A surface of exposed β-strands poses two chemical problems at once: its backbone groups need hydrogen-bond partners, and its nonpolar side chains need shelter from water. Such is the site on this target, a glycosyltransferase family 2 protein from Bacillales. All structures and outcomes here are model predictions, untested by experiment.

Target sequence: MKVSVITAVFNGEAYIQEAIDSILGQTYTDLEYIIVNDGSTDKTREILDRIQDPRVKVIHLPENQGAARCMNLAASHATGEWIAVQDADDISLPRRLELQVEHIRKNPKLVLVGSKIDCISGDEGGN

Starting minibinder, 84 residues: MIPYLFGIEVDDDKKKLKLKIDDDEDKEKLSENFKFNILISKNFDDDEPFDFLKIMRKIKEAASKQSPETRILIQEMIDYYLNQ

The predicted pose of the binder on its target:
Amino acid sequence: MKVSVITAVFNGEAYIQEAIDSILGQTYTDLEYIIVNDGSTDKTREILDRIQDPRVKVIHLPENQGAARCMNLAASHATGEWIAVQDADDISLPRRLELQVEHIRKNPKLVLVGSKIDCISGDEGGN
Amino acid sequence: MIPYLFGIEVDDDKKKLKLKIDDDEDKEKLSENFKFNILISKNFDDDEPFDFLKIMRKIKEAASKQSPETRILIQEMIDYYLNQ
């Protein structure tokens, strides 16, 4: 089962690399990752342009449109049946997608699944 | 093991969403972190294109029928995305 991960990012130079690494390092490997750069004015574009994983698709917008429009745009390019939301400033634990997919398979009536976010540093204040 | 899960199911009465909490002993822990890792079916609304904010609003409406504790937690997560 292919999962389409989507991220909208605006001025994320301080955190977008760790978010990307956390998705590309997932134990569940049957994924595509669609990242929409929402007209960033910092080094976000350079960071995104250096990604060399063939599962990644980056879309650069010329100016900020807002996160919701960027998520809809990313989803319109998705080929998976399930869309995983990854906020640009969050880090997914390595087994996030494996466990969420396992839960979906056991519960075929689900149309949405949510699970608690854990911070990698052990600091719950990461928002 | 994921520490906590909630899910949305499609009701047999077409397009009615039903909130389901996966683990009854972990539900009180929702209040400590308002962010959730969400996974959404691309066919969440069978007849409509994927629309993130519309989906969030529908989840908020479905959550309004839950216990006060569950409702507050889910609505706070949804309000985070609605105020983006």

The binder's first strand pairs with the target backbone at V111, L112 and G114. Its third strand pairs with target I83 and V85 on one side, and with V111 to I117 on the other. Each round modifies the reference, the best design so far, and is judged against it. Substitutions are always in the binder.

Round 1 makes I2→L, at a loop residue resting against target S115. For binding, the substitution is predicted to be inconsequential, and it is not kept. Leucine touches target L99 instead, apparently an even trade.

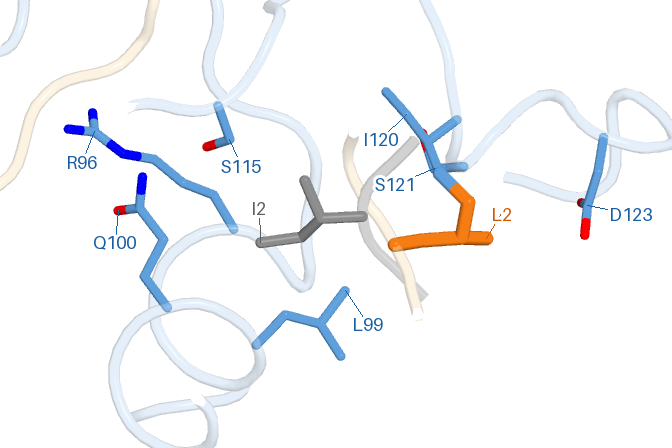
I2→L near target L99 and S115, with the old side chain gray, the new one orange and target residues blue. These views use one predicted model apiece and draw its polar contacts as dashes; the text counts only contacts that most of the models share.

Round 2 combines I2→A, F6→W, L39→F and Y81→F. I2 touches target S115, F6 covers target L112 and G114, L39 sits among target W82, A84, Q100 and I104, and Y81 grazes the surface. Binding drops, per the model, and the reference stands. Alanine loses its contact, while W6 adds a hydrogen bond and F39 also reaches target V3, I83 and V101. The site around position 39 may suit leucine's shape better, but no single substitution can be blamed.

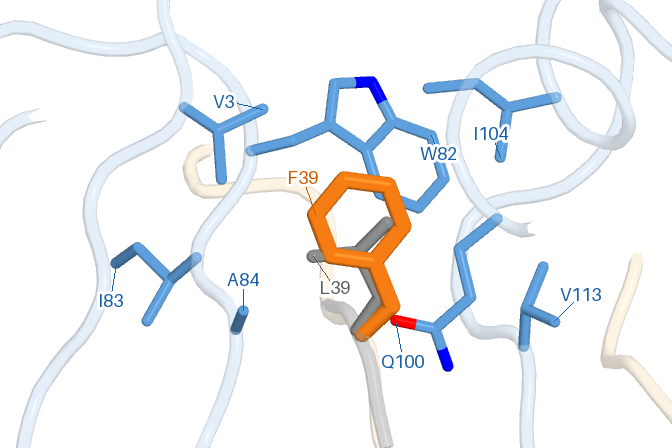
L39→F among target W82, A84, Q100 and I104.

Round 3 makes M1→F, F36→R, I40→W and F44→L. M1 skims target R95 and L99, F36 lies over target S115 and K116, and I40 and F44 meet target L112 and V111, respectively. The computed verdict is strongly unfavorable, and the set is discarded. The binder can no longer be placed reliably, so contacts offer no explanation.

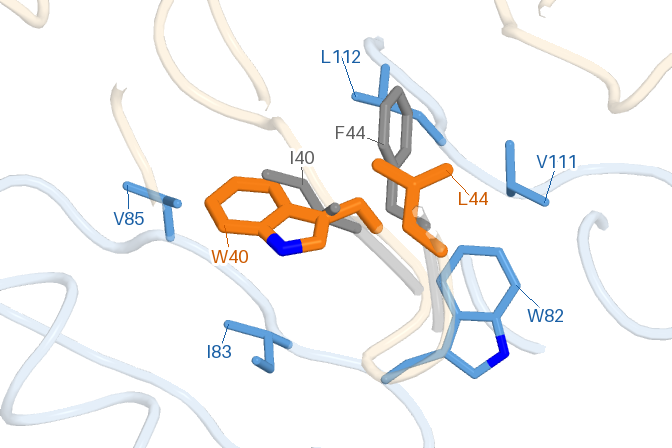
I40→W and F44→L with target I83, V111 and L112.

Round 4 makes K35→Q, where lysine forms salt bridges with target D89 and D90 and pairs with I117. The predicted effect on binding is negligible, and lysine stays. Glutamine keeps the backbone bond and touches target D90 and C119. New contacts elsewhere, including a salt bridge from binder E76 to target K116, may offset the lost charge pairs.

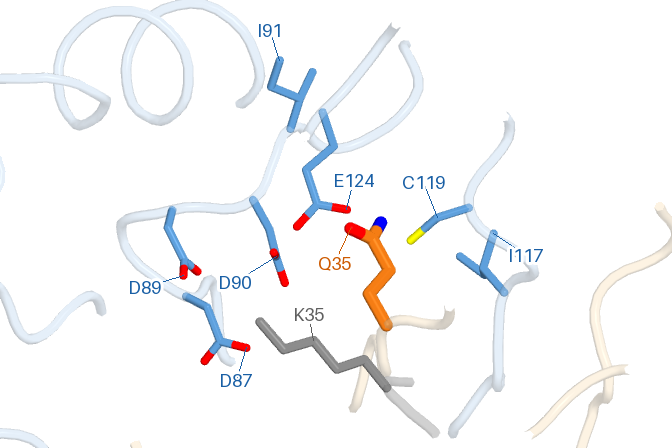
K35→Q beside target D89, D90, I117 and C119.

Round 5 makes F36→W, I38→Y, F44→W and F50→W. In order, the old side chains touch target S115 and K116, V85, V111, and A75 and I83. Modelled binding falls, and none is retained. The tryptophans largely repeat the old contacts, whereas Y38 keeps its backbone bonds but stops nestling against target V85. Added bulk seems to buy little, though the effects cannot be separated.

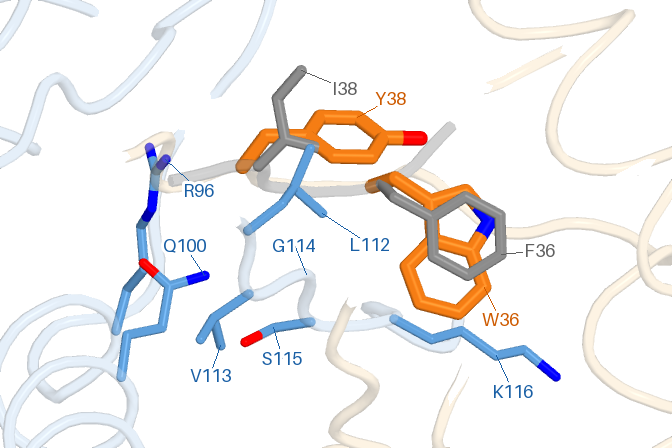
I38→Y and F36→W near target R96, G114, S115 and K116.

Round 6 makes N37→Q in the third strand. Asparagine lies against target R96 and I117, and its backbone bonds to target Q100 and S115. Evaluated for predicted binding, the call is favorable, and this design becomes the reference. Glutamine preserves those contacts and adds a hydrogen bond to target D90, probably because its extra methylene brings the amide within reach of the carboxylate.

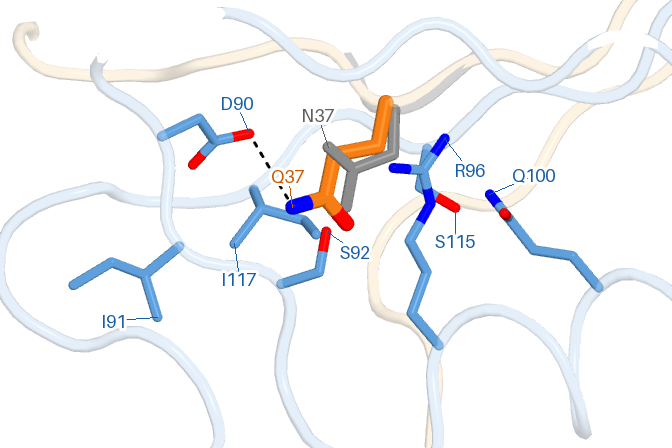
N37→Q among target D90, R96, Q100 and I117.

Round 7 makes Q66→E, in a loop position with no lasting target contact. The change is computed to be immaterial to binding and is left behind. Glutamate also stays clear of the target, so its charge presumably has little to act on.

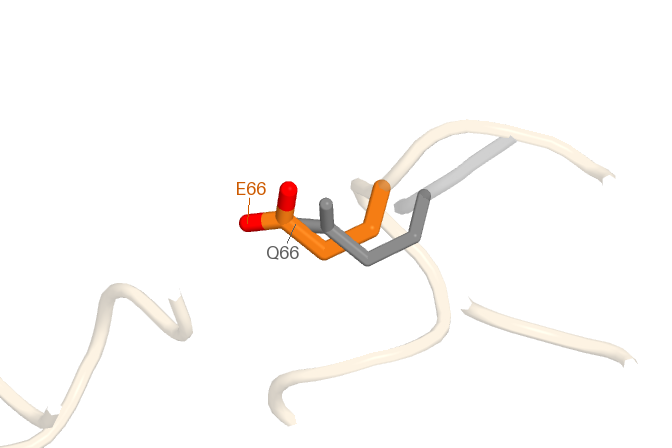
Q66→E, with no target residue near enough to draw.

Round 8 combines E9→Q, D12→L, I38→V and F50→K. E9 touches target K109 and L110, D12 forms a salt bridge with that lysine, I38 meets target V85 and G114, and F50 covers target A75 and I83. Binding declines in the model, and the reference is unchanged. Valine keeps the contacts of I38, but the salt bridge disappears and K50 only brushes the target. Losing the charge pair or the nonpolar cover could each contribute.

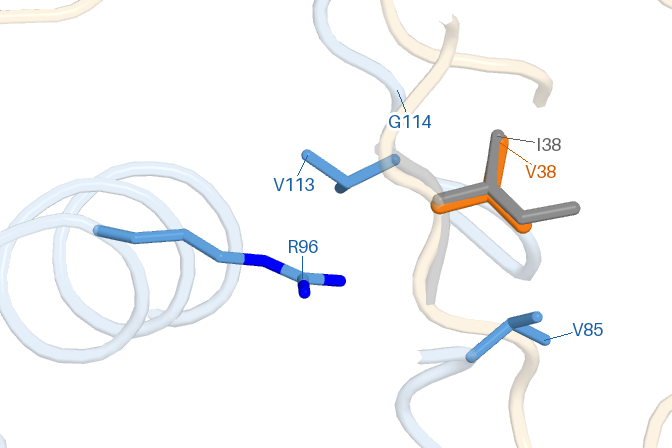
I38→V beside target V85, R96 and G114.

Round 9 makes I2→K, L30→K, E32→K and S41→P. In this reference I2 touches target L99, L30 touches target K116, E32 is free, and S41 lies against target W82 and pairs with V111. Predicted binding holds steady, and the set is not adopted. The lysines find no stable partners. Proline, which has no amide hydrogen, loses the backbone bond but still touches both neighbors, suggesting that this strand end is forgiving.

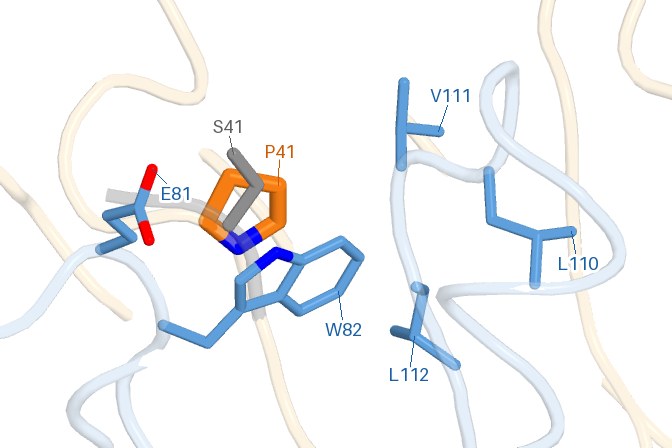
S41→P near target W82 and V111.

Round 10 makes S41→K alone, at the same serine beside target W82 and V111. The model's call on binding is neutral, and serine remains. Lysine retains both contacts and the backbone bond, again suggesting that side-chain identity matters little here.

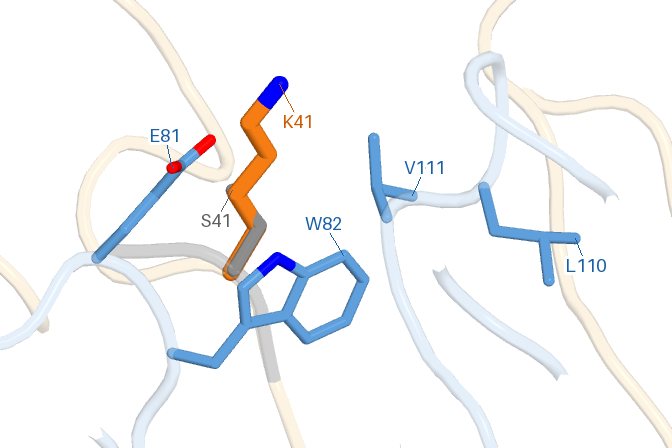
S41→K near target E81, W82 and V111.

Round 11 combines M1→Q, I2→K, P3→M and I21→P. M1 and I21 have no lasting contacts, while I2 touches target L99 and P3 touches target I117. Binding rises sharply, per the model, and all four pass into the new reference. Q1 and the backbone of K2 now hydrogen-bond to the backbone of target D118, and Q1 and M3 lie against target I117. Next to the new proline, binder K20 engages target H103 and L110. Extended backbone pairing at the N-terminus is a plausible cause, although no substitution is tested alone.

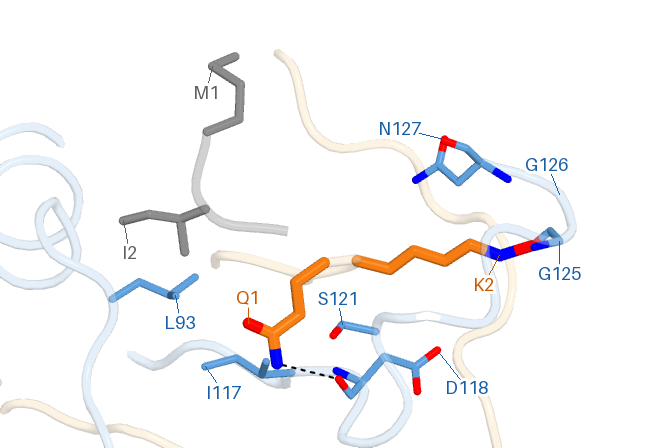
M1→Q and I2→K near target I117 and D118, with the old binder superimposed on the new pose.

Round 12 makes D22→T, Q37→I, I38→M and F52→H. D22 skims target H103 and K106, Q37 bonds to target D90, I38 meets target V85, L112 and G114, and F52 rests on target M71. The prediction for binding is strongly unfavorable, and the reference stands. No trustworthy complex emerges to show why. Isoleucine cannot make glutamine's side-chain hydrogen bond, but that is only one candidate cause.

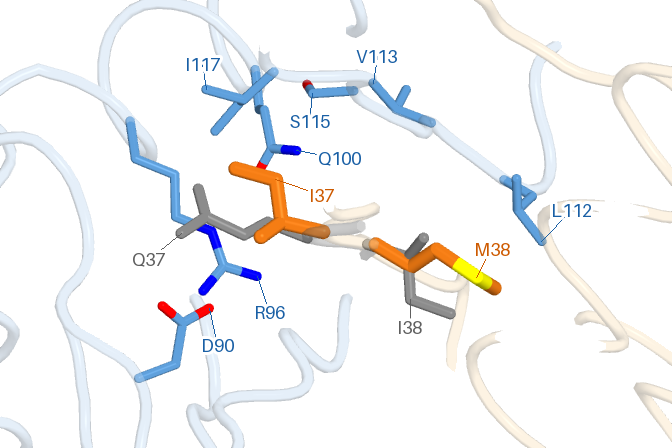
Q37→I and I38→M with target D90, R96 and L112.

Round 13 makes S31→I. This loop serine hydrogen-bonds to target D118 through both hydroxyl and backbone, and touches target I120. For binding, the substitution is predicted to be very harmful, and serine is kept. Isoleucine leans on target K116 and D118 but makes neither bond. The likely penalty is setting hydrocarbon against a carboxylate while removing its hydrogen-bond donors.

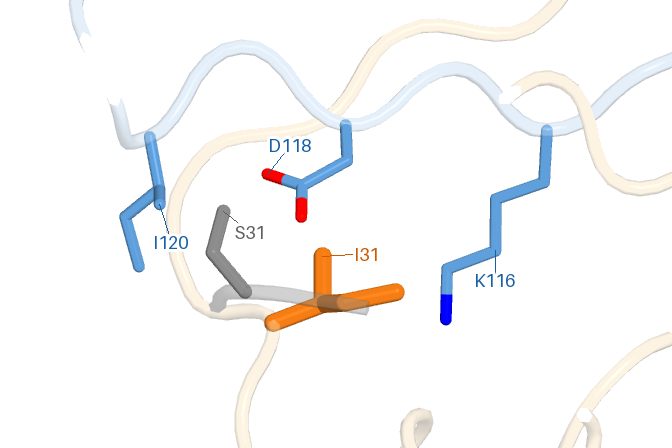
S31→I beside target K116, D118 and I120.

Round 14 combines K2→L, P21→R, D26→I and L30→D. K2 pairs with target D118, P21 grazes target H103, D26 is free, and L30 touches target K116. Computed binding drops, and the set is rejected. L2 keeps the pairing, but D30 brings negative charge close to target D118, to which binder Q1 and S31 each lose a bond. Repulsion may be responsible, though binder K20 also loses its bond to target H103.

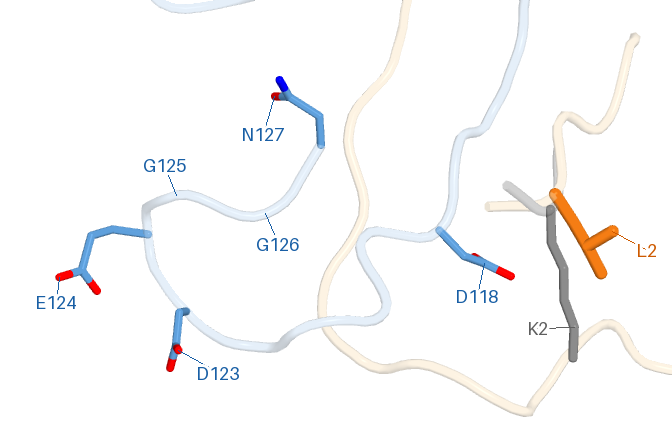
K2→L near target D118 and D123.

Round 15 makes D22→E, at an aspartate in glancing contact with target H103 and K106. The modelled effect on binding is unfavorable, and aspartate stays. Glutamate finds no steady partner, while binder Q1 loses its bond to target D118 and binder K20 leaves target L110. Local contacts do not explain the result, which may reflect a shift in pose.

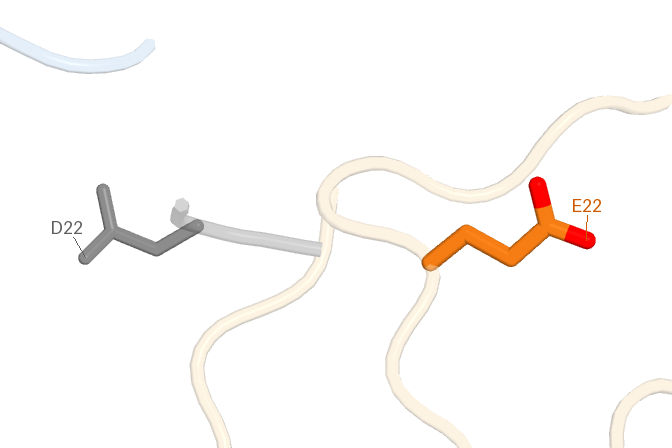
D22→E, with the old binder superimposed on the new pose and no target residue near enough to draw.

Round 16 makes L39→I, where leucine sits among target W82, A84 and Q100 and pairs with V113. The substitution is predicted to harm binding and is not kept. Isoleucine additionally touches target V3 and I104, yet binder Q1, L5 and K20 lose contacts elsewhere. As with phenylalanine earlier, more neighbors need not mean a better fit; leucine's shape may seat the whole binder better.

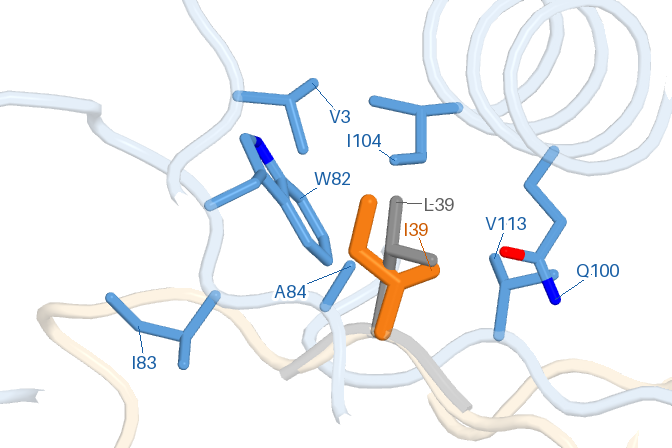
L39→I among target V3, W82, A84, Q100 and I104.

The best design carries N37→Q from round 6 and M1→Q, I2→K, P3→M and I21→P from round 11. It is predicted to bind far better than the start, with a confidently modelled interface.

Final sequence: QKMYLFGIEVDDDKKKLKLKPDDDEDKEKLSENFKFQILISKNFDDDEPFDFLKIMRKIKEAASKQSPETRILIQEMIDYYLNQ

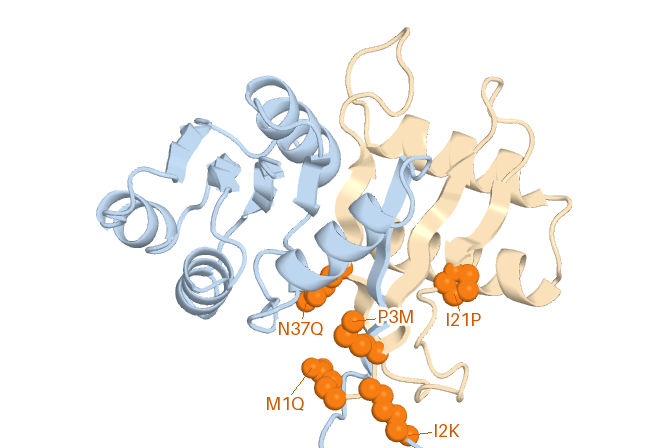
The final complex, with the target pale blue, the binder pale orange and side chains that differ from the start as orange spheres.

The predictions favor a binder that satisfies this target's strand backbones, through binder positions 2 to 8 and 35 to 42, and covers the adjoining surface with nonpolar side chains. Leucine is preferred at 39, and the best design retains I38, I40 and phenylalanines at 6, 36, 44, 50 and 52, though these are varied only in groups. The target's aspartates call for well-placed donors: glutamine at binder position 37 for D90, and serine at 31 for D118, whose backbone also pairs with the binder's N-terminus. Binder positions 2, 41 and 66 tolerate some change, and 35 accepts glutamine. The predictions argue against a hydrophobic residue at 31, isoleucine at 39 and glutamate at 22 and, less certainly, against negative charge near target D118 or wholesale enlargement of the nonpolar side chains.